# Mutating a nanobody against a ubiquitin Mut7-C domain-containing protein

The target is a ubiquitin Mut7-C domain-containing protein from Chloroflexota.

Target sequence, possibly a single domain: MLTAILKTVGPLKLYVNNQAEVNVSAGRTVRETLKGAGIPPELVALVLVNGECEDKDYVVRDGDAIKVIAVIGGG

Starting nanobody, numbered sequentially along the chain: EVQLVESGGGLVQPGRSLTLSCAASGFTDSIDVMGWYRQAPGKQRELVAAIYRRYPYYADSVKGRFTISRDNAKNSIYLQMNSLRPEDTALYYCAALDFGASYDYWGQGTQVTVSS

Here is the predicted structure of the unmutated complex.
Amino acid sequence: MLTAILKTVGPLKLYVNNQAEVNVSAGRTVRETLKGAGIPPELVALVLVNGECEDKDYVVRDGDAIKVIAVIGGG
Amino acid sequence: EVQLVESGGGLVQPGRSLTLSCAASGFTDSIDVMGWYRQAPGKQRELVAAIYRRYPYYADSVKGRFTISRDNAKNSIYLQMNSLRPEDTALYYCAALDFGASYDYWGQGTQVTVSS
């Protein structure tokens, strides 16, 4: 099974029904993964994969922990 | 009680520098991400800079001019703002974000005004 975990904070949680963690498929870029989860990639400022900074063209691997931070703040 | 307290704002001339400070207290766990957002009148609050572990992030409009740093011993972050422009005028908020707990914490803000 080729899966990873997407973690969101702040306003990005609204796009994933306020779930702190979302299961996602491996094998696609972070950009594609965000789109598939319903998160517009342009709203993401910082991508962290397994604690390291990566760009949105990083291809997700099995077992990755992906954390994302929004470009806009809360209300 | 969780608190974020900003300081260091003020009125400065274009081209000058300011350092903002944010002290965090009342957290029982380590804070995942700390950062600075700013809000100009009539605009959305926008991310200026953030730091996660050793990884800083900067908005394109401030890259090369602003530097974020973190002092974990003091539970504090700093924003060094160089070459300030009138467009940097805003209320600057310190924020703390925790991926594990769905919490977003915000300070009350410190005003930065860049004007002749």
């Amino acid at each position: 099974m080729l899966t990873a975990i997407l973690k969101t904070v702040g306003p990005l949680k609204l796009y994933v029904n306020n779930q702190a963690e979302v299961n996602v498929s491996a094998g696609r870029t972070v950009r594609e993964t965000l789109k598939g989860a319903g998160i517009p990639p342009e709203l993401v400022a910082l991508v962290l994969v397994n604690g390291e900074c990566e760009d949105k063209d990083y291809v997700v691997r099995d077992g990755d922990a992906i954390k994302v931070i929004a470009v806009i703040g809360g209300g | 009680e969780v608190q974020l307290v900003e300081s260091g704002g003020g009125l400065v001339q274009p081209g000058r520098s300011l350092t903002l400070s944010c002290a965090a207290s009342g957290f029982t766990d380590s804070i995942d991400v700390m950062g600075w957002y700013r809000q100009a009148p009539g605009k959305q609050r926008e991310l200026v800079a953030a730091i996660y572990r050793r990884y800083p992030y900067y908005a394109d409009s401030v890259k090369g001019r602003f530097t974020i740093s973190r002092d974990n011993a003091k539970n504090s972050i700093y924003l060094q703002m160089n070459s300030l422009r009138p467009e940097d005028t805003a209320l600057y908020y310190c924020a703390a974000l925790d991926f594990g707990a769905s919490y977003d914490y915000w300070g009350q803000g410190t005003q930065v005004t860049v004007s002749s």

Every structure and effect reported here comes from a computer prediction of the interface, not from measurement.

## Round 1: Asp98Thr

Q: Asp98, in the nanobody's CDR3 loop, grazes target Val9. What does threonine do here?

A: It is predicted to impair binding, so the starting design remains the current lead. The variant has no reliable pose to explain why.

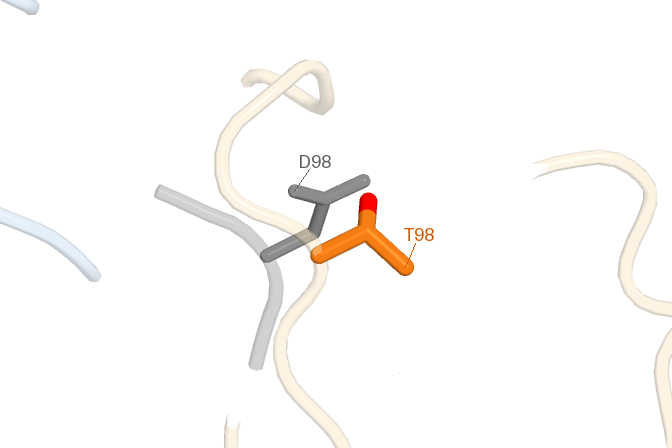
Asp98Thr laid onto the earlier pose, with the old side chain gray and the new one orange; target residues, blue elsewhere, are too distant to draw. Each close-up shows one of several predicted models, with close polar atoms joined by dashes; the description keeps to bonds found in a majority of the models.

## Round 2: Arg53Ser

Q: Arg53 in CDR2 lightly touches target Gly51. What if it becomes serine?

A: Predicted binding is essentially unchanged, and arginine stays. Serine makes no steady contact, but there seems to be little to lose.

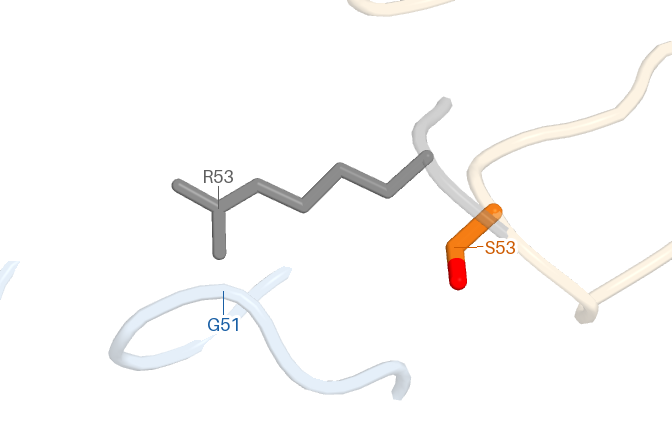
Arg53Ser beside target Gly51.

## Round 3: Tyr103Ala

Q: Tyr103 in CDR3 brushes target Lys13. How does alanine compare?

A: Predicted binding is greatly improved, and this becomes the current lead. Ala103 just reaches target Val9. Binder Asp32 and Arg53 gain salt bridges to target Lys67 and Glu52 respectively, while binder Arg54 loses its bridge to that glutamate. Binder Arg45 also meets target Gly74. Removing the bulky ring may let the whole nanobody settle more favorably.

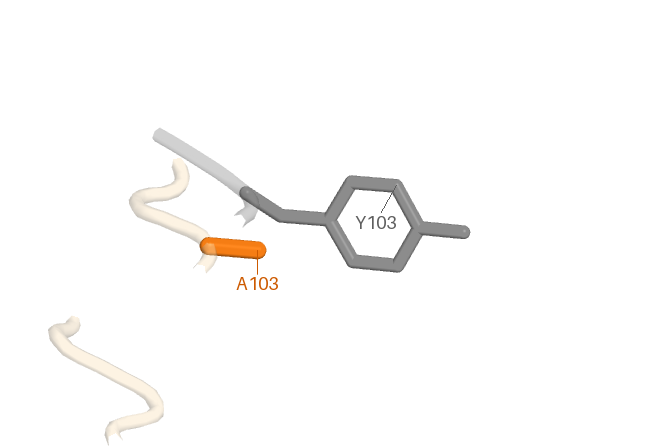
Tyr103Ala, with no target residue close enough to draw.

## Round 4: Gly100Asp

Q: Gly100 in CDR3 has no steady target contact. What does aspartate bring?

A: Predicted binding stays about level, so glycine is retained. Asp100 forms a salt bridge with target Lys7, but the cost of stripping water from the charges may cancel the benefit.

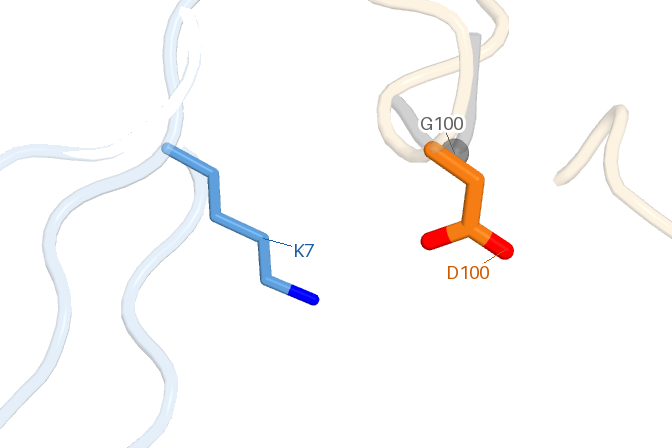
Gly100Asp with target Lys7.

## Round 5: Thr28Ile

Q: Thr28 in CDR1 makes no lasting contact with the target. What follows from isoleucine?

A: Predicted binding is reduced, and the mutation is dropped. Ile28 finds no partner either. Binder Tyr37 gains contacts with target Ala70 and Ile72, but binder Arg45 leaves target Gly74, and binder Ser102 loses a hydrogen bond to target Lys13. The effect appears indirect.

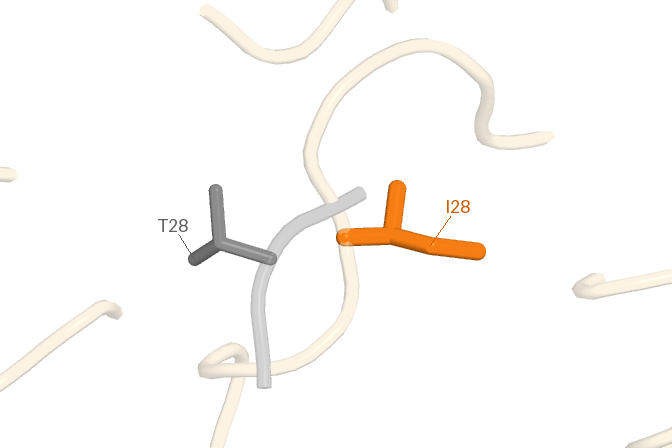
Thr28Ile, with no target residue in drawing range.

## Round 6: Leu97Ala

Q: Leu97 in CDR3 rests against target Val9 and Ile69. What happens with alanine?

A: The mutation is predicted to impair binding severely and is discarded. No dependable pose emerges. A methyl group is probably too short to cover this hydrophobic patch.

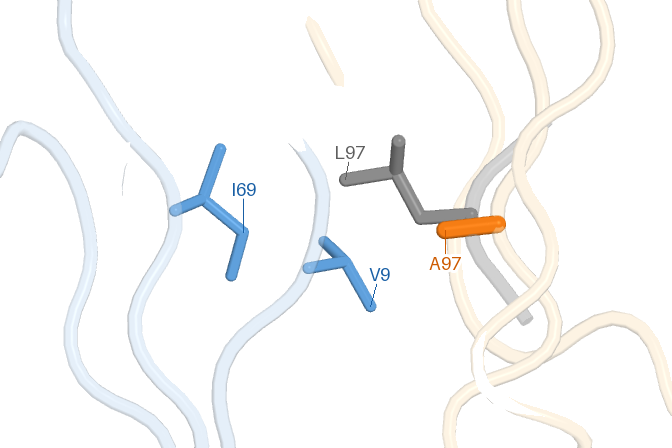
Leu97Ala laid onto the earlier pose, with target Val9 and Ile69.

## Round 7: Ser102Gly

Q: Ser102 in CDR3 hydrogen-bonds to target Lys13 and the backbone of target Thr8, and lies against target Ala20. How does glycine fare?

A: Glycine is predicted to improve binding and joins Ala103 in the current lead. It keeps only the bond from its backbone to target Lys13, and binder Arg45 stops packing against target Gly73. These losses do not explain the gain; perhaps glycine allows a less strained loop.

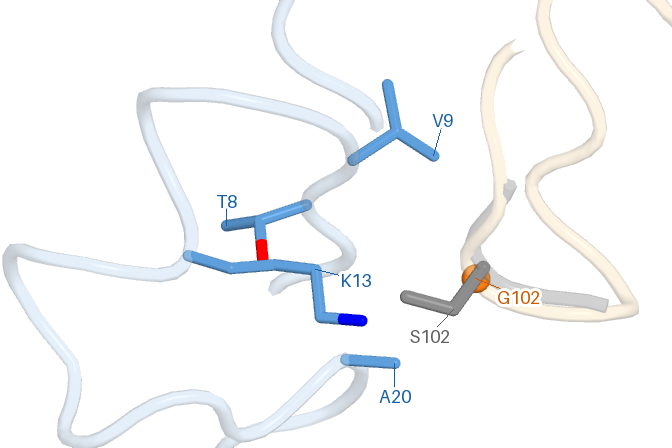
Ser102Gly with target Thr8, Val9, Lys13 and Ala20.

## Round 8: Arg54Gly

Q: Arg54 in CDR2 has no steady target partner in the current lead. What does glycine change?

A: Predicted binding is much the same, and the mutation is not kept. Gly54 also lacks a partner. Binder Tyr55 loses its hydrogen bond to target Glu52, apparently at little cost.

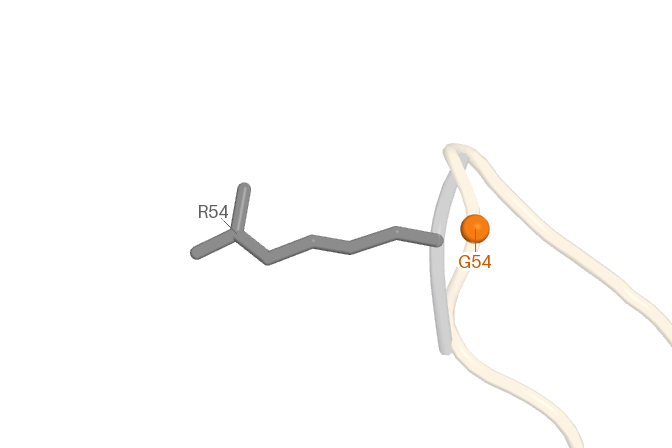
Arg54Gly, with no target residue near enough to show.

## Round 9: Tyr52Gln

Q: Tyr52 in CDR2 lies against target Leu48 and Gly51. What is the effect of glutamine?

A: Binding is predicted to hold roughly steady, so tyrosine remains. Gln52 touches only target Gly51, without tyrosine's hydrogen bond to that backbone. Binder Arg45 and Tyr55 lose hydrogen bonds to target Gly74 and Glu52 respectively. The aromatic ring seems dispensable here.

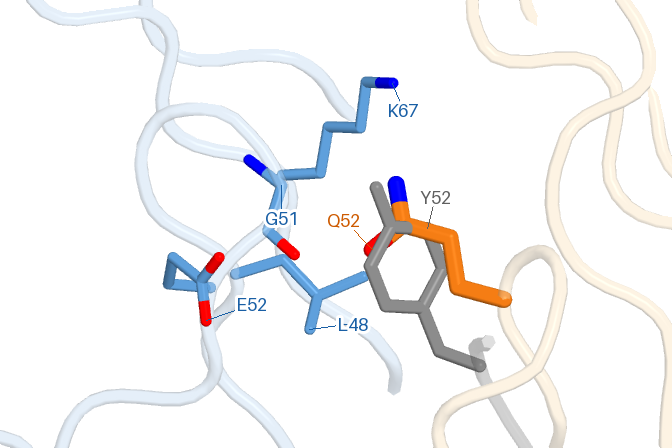
Tyr52Gln with target Leu48, Gly51, Glu52 and Lys67.

## Round 10: Phe99Ser

Q: Phe99 in CDR3 nestles against target Lys7, Thr8, Val9, Lys67, Val68 and Ile69. What if it becomes serine?

A: Predicted binding is sharply reduced, and phenylalanine stays. The variant cannot be placed with confidence. A small polar group presumably cannot replace a ring spanning both stretches of the target.

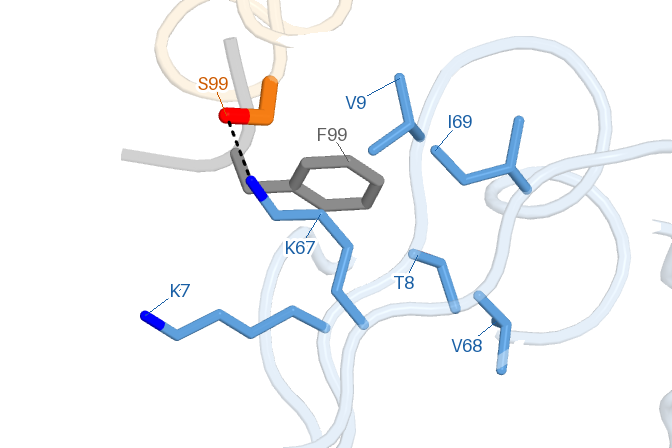
Phe99Ser with target Lys7 to Val9 and Lys67 to Ile69.

## Round 11: Phe99Met

Q: How does methionine do in place of binder Phe99, on that same surface around target Val9 and Ile69?

A: It too is predicted to impair binding greatly and is set aside. The pose is again uncertain. Hydrophobicity alone seems insufficient, perhaps because a flexible chain lacks the ring's flat face.

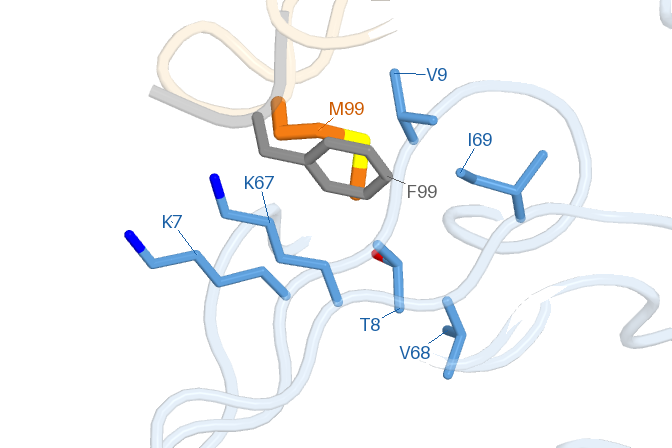
Phe99Met with target Lys7 to Val9 and Lys67 to Ile69.

## Round 12: Asp104Trp

Q: Asp104 in CDR3 skims target Gly10, Pro11 and Gly74. What does tryptophan do?

A: Predicted binding falls steeply, so aspartate is kept. There is no trustworthy pose. The large ring may crowd the interface, or the loop may need aspartate for its shape.

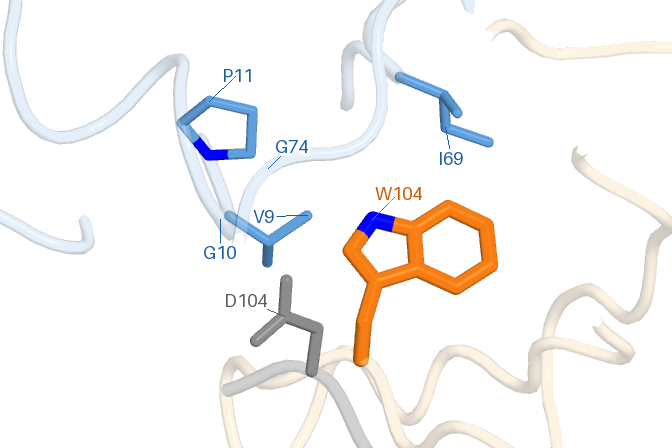
Asp104Trp with target Val9, Gly10, Pro11, Ile69 and Gly74.

## Round 13: Pro56Thr

Q: Pro56 in CDR2 has no stable target contact. How does threonine compare?

A: Threonine is predicted to improve binding greatly, and enters the current lead alongside Gly102 and Ala103. It makes no stable contact either, so contacts leave the gain unexplained. Releasing proline's backbone constraint may help neighboring CDR2 residues fit.

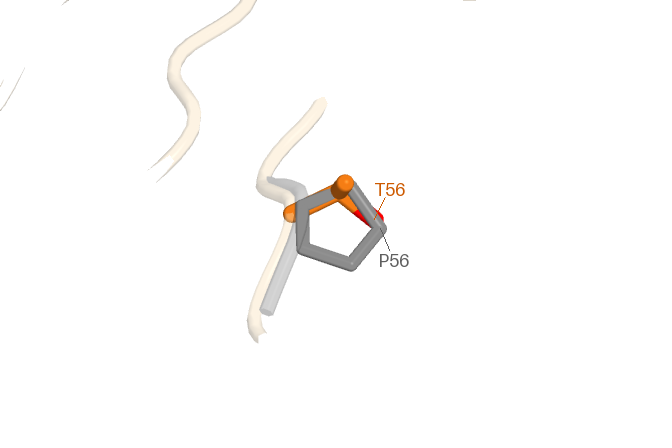
Pro56Thr, with no target residue close enough to appear.

## Round 14: Arg53Glu

Q: Binder Arg53 now touches target Gly51, hydrogen-bonds to its backbone and forms a salt bridge with target Glu52. What happens with glutamate?

A: Predicted binding is reduced, and arginine is retained. Glu53 holds none of these contacts. Since serine is tolerated in round 2, repulsion from target Glu52 may be the cause, although that earlier design has no bridge here to lose.

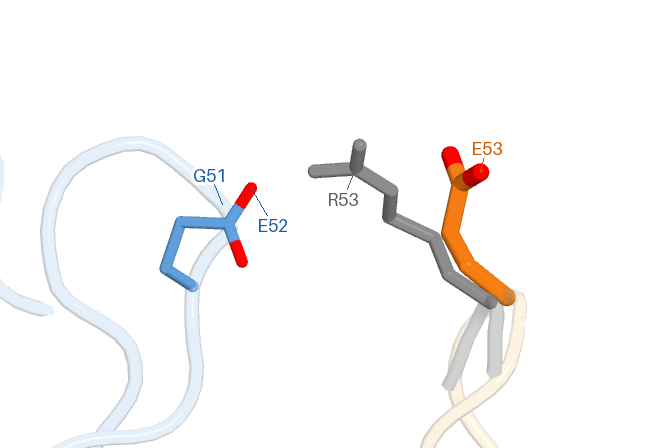
Arg53Glu with target Gly51 and Glu52.

## Round 15: Phe99Leu

Q: Binder Phe99 covers target Lys7 to Val9 and Lys67 to Ile69. How does leucine fare?

A: Predicted binding is greatly reduced, leaving the current lead in place. Leu99 touches target Val9, Leu48, Lys67 and Ile69, but misses Lys7, Thr8 and Val68. Binder Asp32 loses its hold on target Lys67. New contacts from binder Val33 to target Ile69 and binder Tyr52 to target Gly51 apparently cannot offset the missing ring.

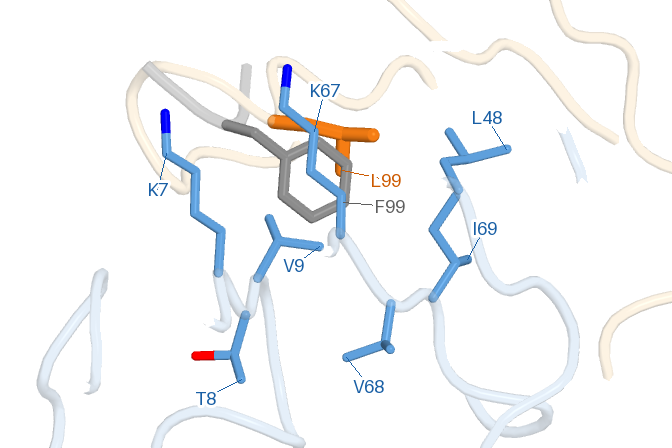
Phe99Leu with target Lys7 to Val9, Leu48 and Lys67 to Ile69.

## Round 16: Gly102Ser

Q: The backbone of binder Gly102 hydrogen-bonds to target Lys13. What does serine do now that binder Thr56 is present?

A: The reversal is predicted to impair binding, so glycine stays. Serine recovers its contacts with target Thr8, Lys13 and Ala20, and binder Arg45 again packs against target Gly73. As in round 7, backbone freedom may outweigh extra contacts.

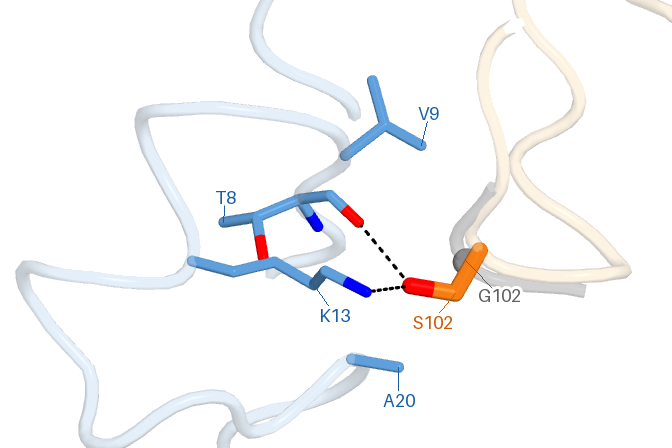
Gly102Ser with target Thr8, Val9, Lys13 and Ala20.

## Round 17: Phe99Pro

Q: What if proline replaces binder Phe99, whose ring spans the target segments around Thr8 and Val68?

A: A large loss of binding is predicted, and proline is rejected. Pro99 reaches only target Lys67, which binder Asp32 no longer packs against. Binder Tyr37 gains a hydrogen bond to the backbone of target Ala70. Proline probably covers too little surface and may distort the loop.

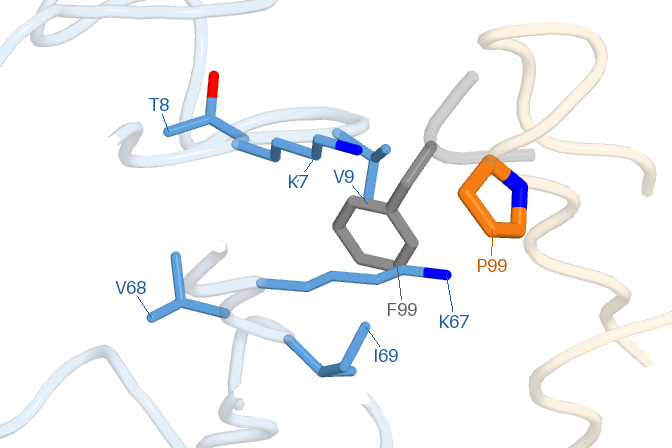
Phe99Pro with target Lys7 to Val9 and Lys67 to Ile69.

## Round 18: Leu97Met

Q: Binder Leu97 sits on target Val9 and Ile69. What is the effect of methionine?

A: Predicted binding is reduced, so leucine remains. Met97 touches the same residues, and binder Arg45 adds packing against target Gly73. Together with the alanine result, this suggests that hydrophobic bulk matters and that leucine's branched shape fits better.

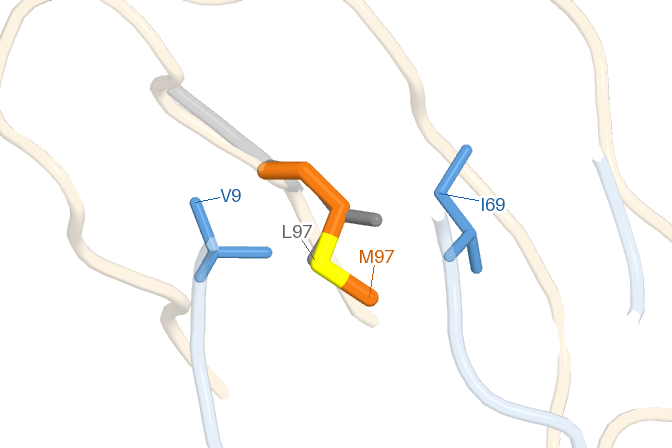
Leu97Met with target Val9 and Ile69.

## Round 19: Tyr52Gly

Q: Binder Tyr52 leans on target Leu48 and Gly51. What follows from glycine?

A: Glycine is predicted to impair binding heavily and is not adopted. It makes no steady contact, and the pose shifts. Binder Asp32 parts from target Lys67, and binder Leu47 loses its packing against target Val71. Because glutamine is tolerated, the position probably needs a sizable side chain, though not necessarily a ring.

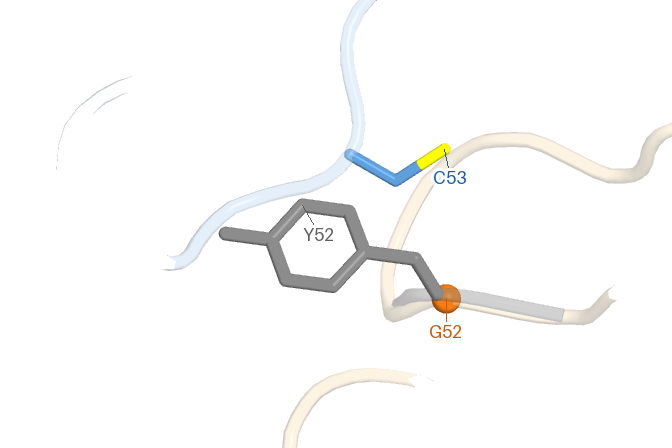
Tyr52Gly, with the old binder laid onto the new pose and target Cys53 drawn.

## The resulting design

The best design overall carries Pro56Thr, Ser102Gly and Tyr103Ala. Its interface is modelled with confidence, and its predicted binding is greatly improved over the start.

Final sequence: EVQLVESGGGLVQPGRSLTLSCAASGFTDSIDVMGWYRQAPGKQRELVAAIYRRYTYYADSVKGRFTISRDNAKNSIYLQMNSLRPEDTALYYCAALDFGAGADYWGQGTQVTVSS

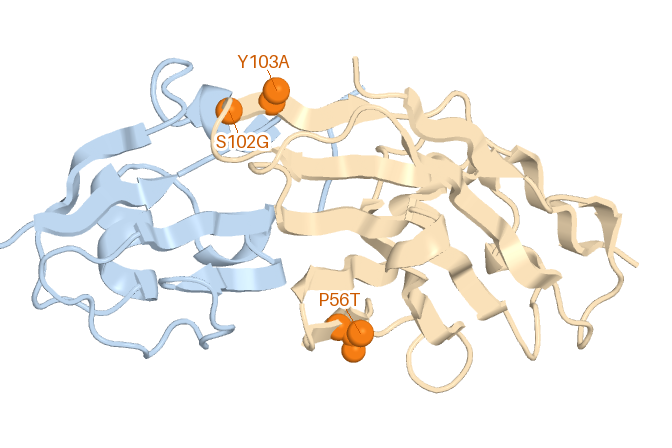
The final complex, with the target pale blue, the binder pale orange and the side chains that differ from the start as orange spheres.

## What this target wants from a binder

The predictions favor a closely fitted hydrophobic center over target Val9 and Ile69, supplied by phenylalanine at binder position 99 and leucine at 97. Every replacement tried at either position reduces predicted binding, even the hydrophobic ones.

Around that center, they favor a sizable side chain at binder position 52, such as tyrosine or glutamine. Charges are complementary in the final model, with binder Asp32 facing target Lys67 and binder Arg53 facing target Glu52. Binder framework residues Tyr37, Gln44, Arg45, Leu47 and Trp106 hold the target's tail from Val71 to Gly74, partly through backbone hydrogen bonds, though no mutation tests them directly.

The predicted gains come from threonine at binder position 56, glycine at 102 and alanine at 103, probably through loop fit more than direct contact. The predictions argue against negative charge at 53, glycine at 52, tryptophan at 104, threonine at 98 and isoleucine at 28, and against assuming that an added contact means tighter binding.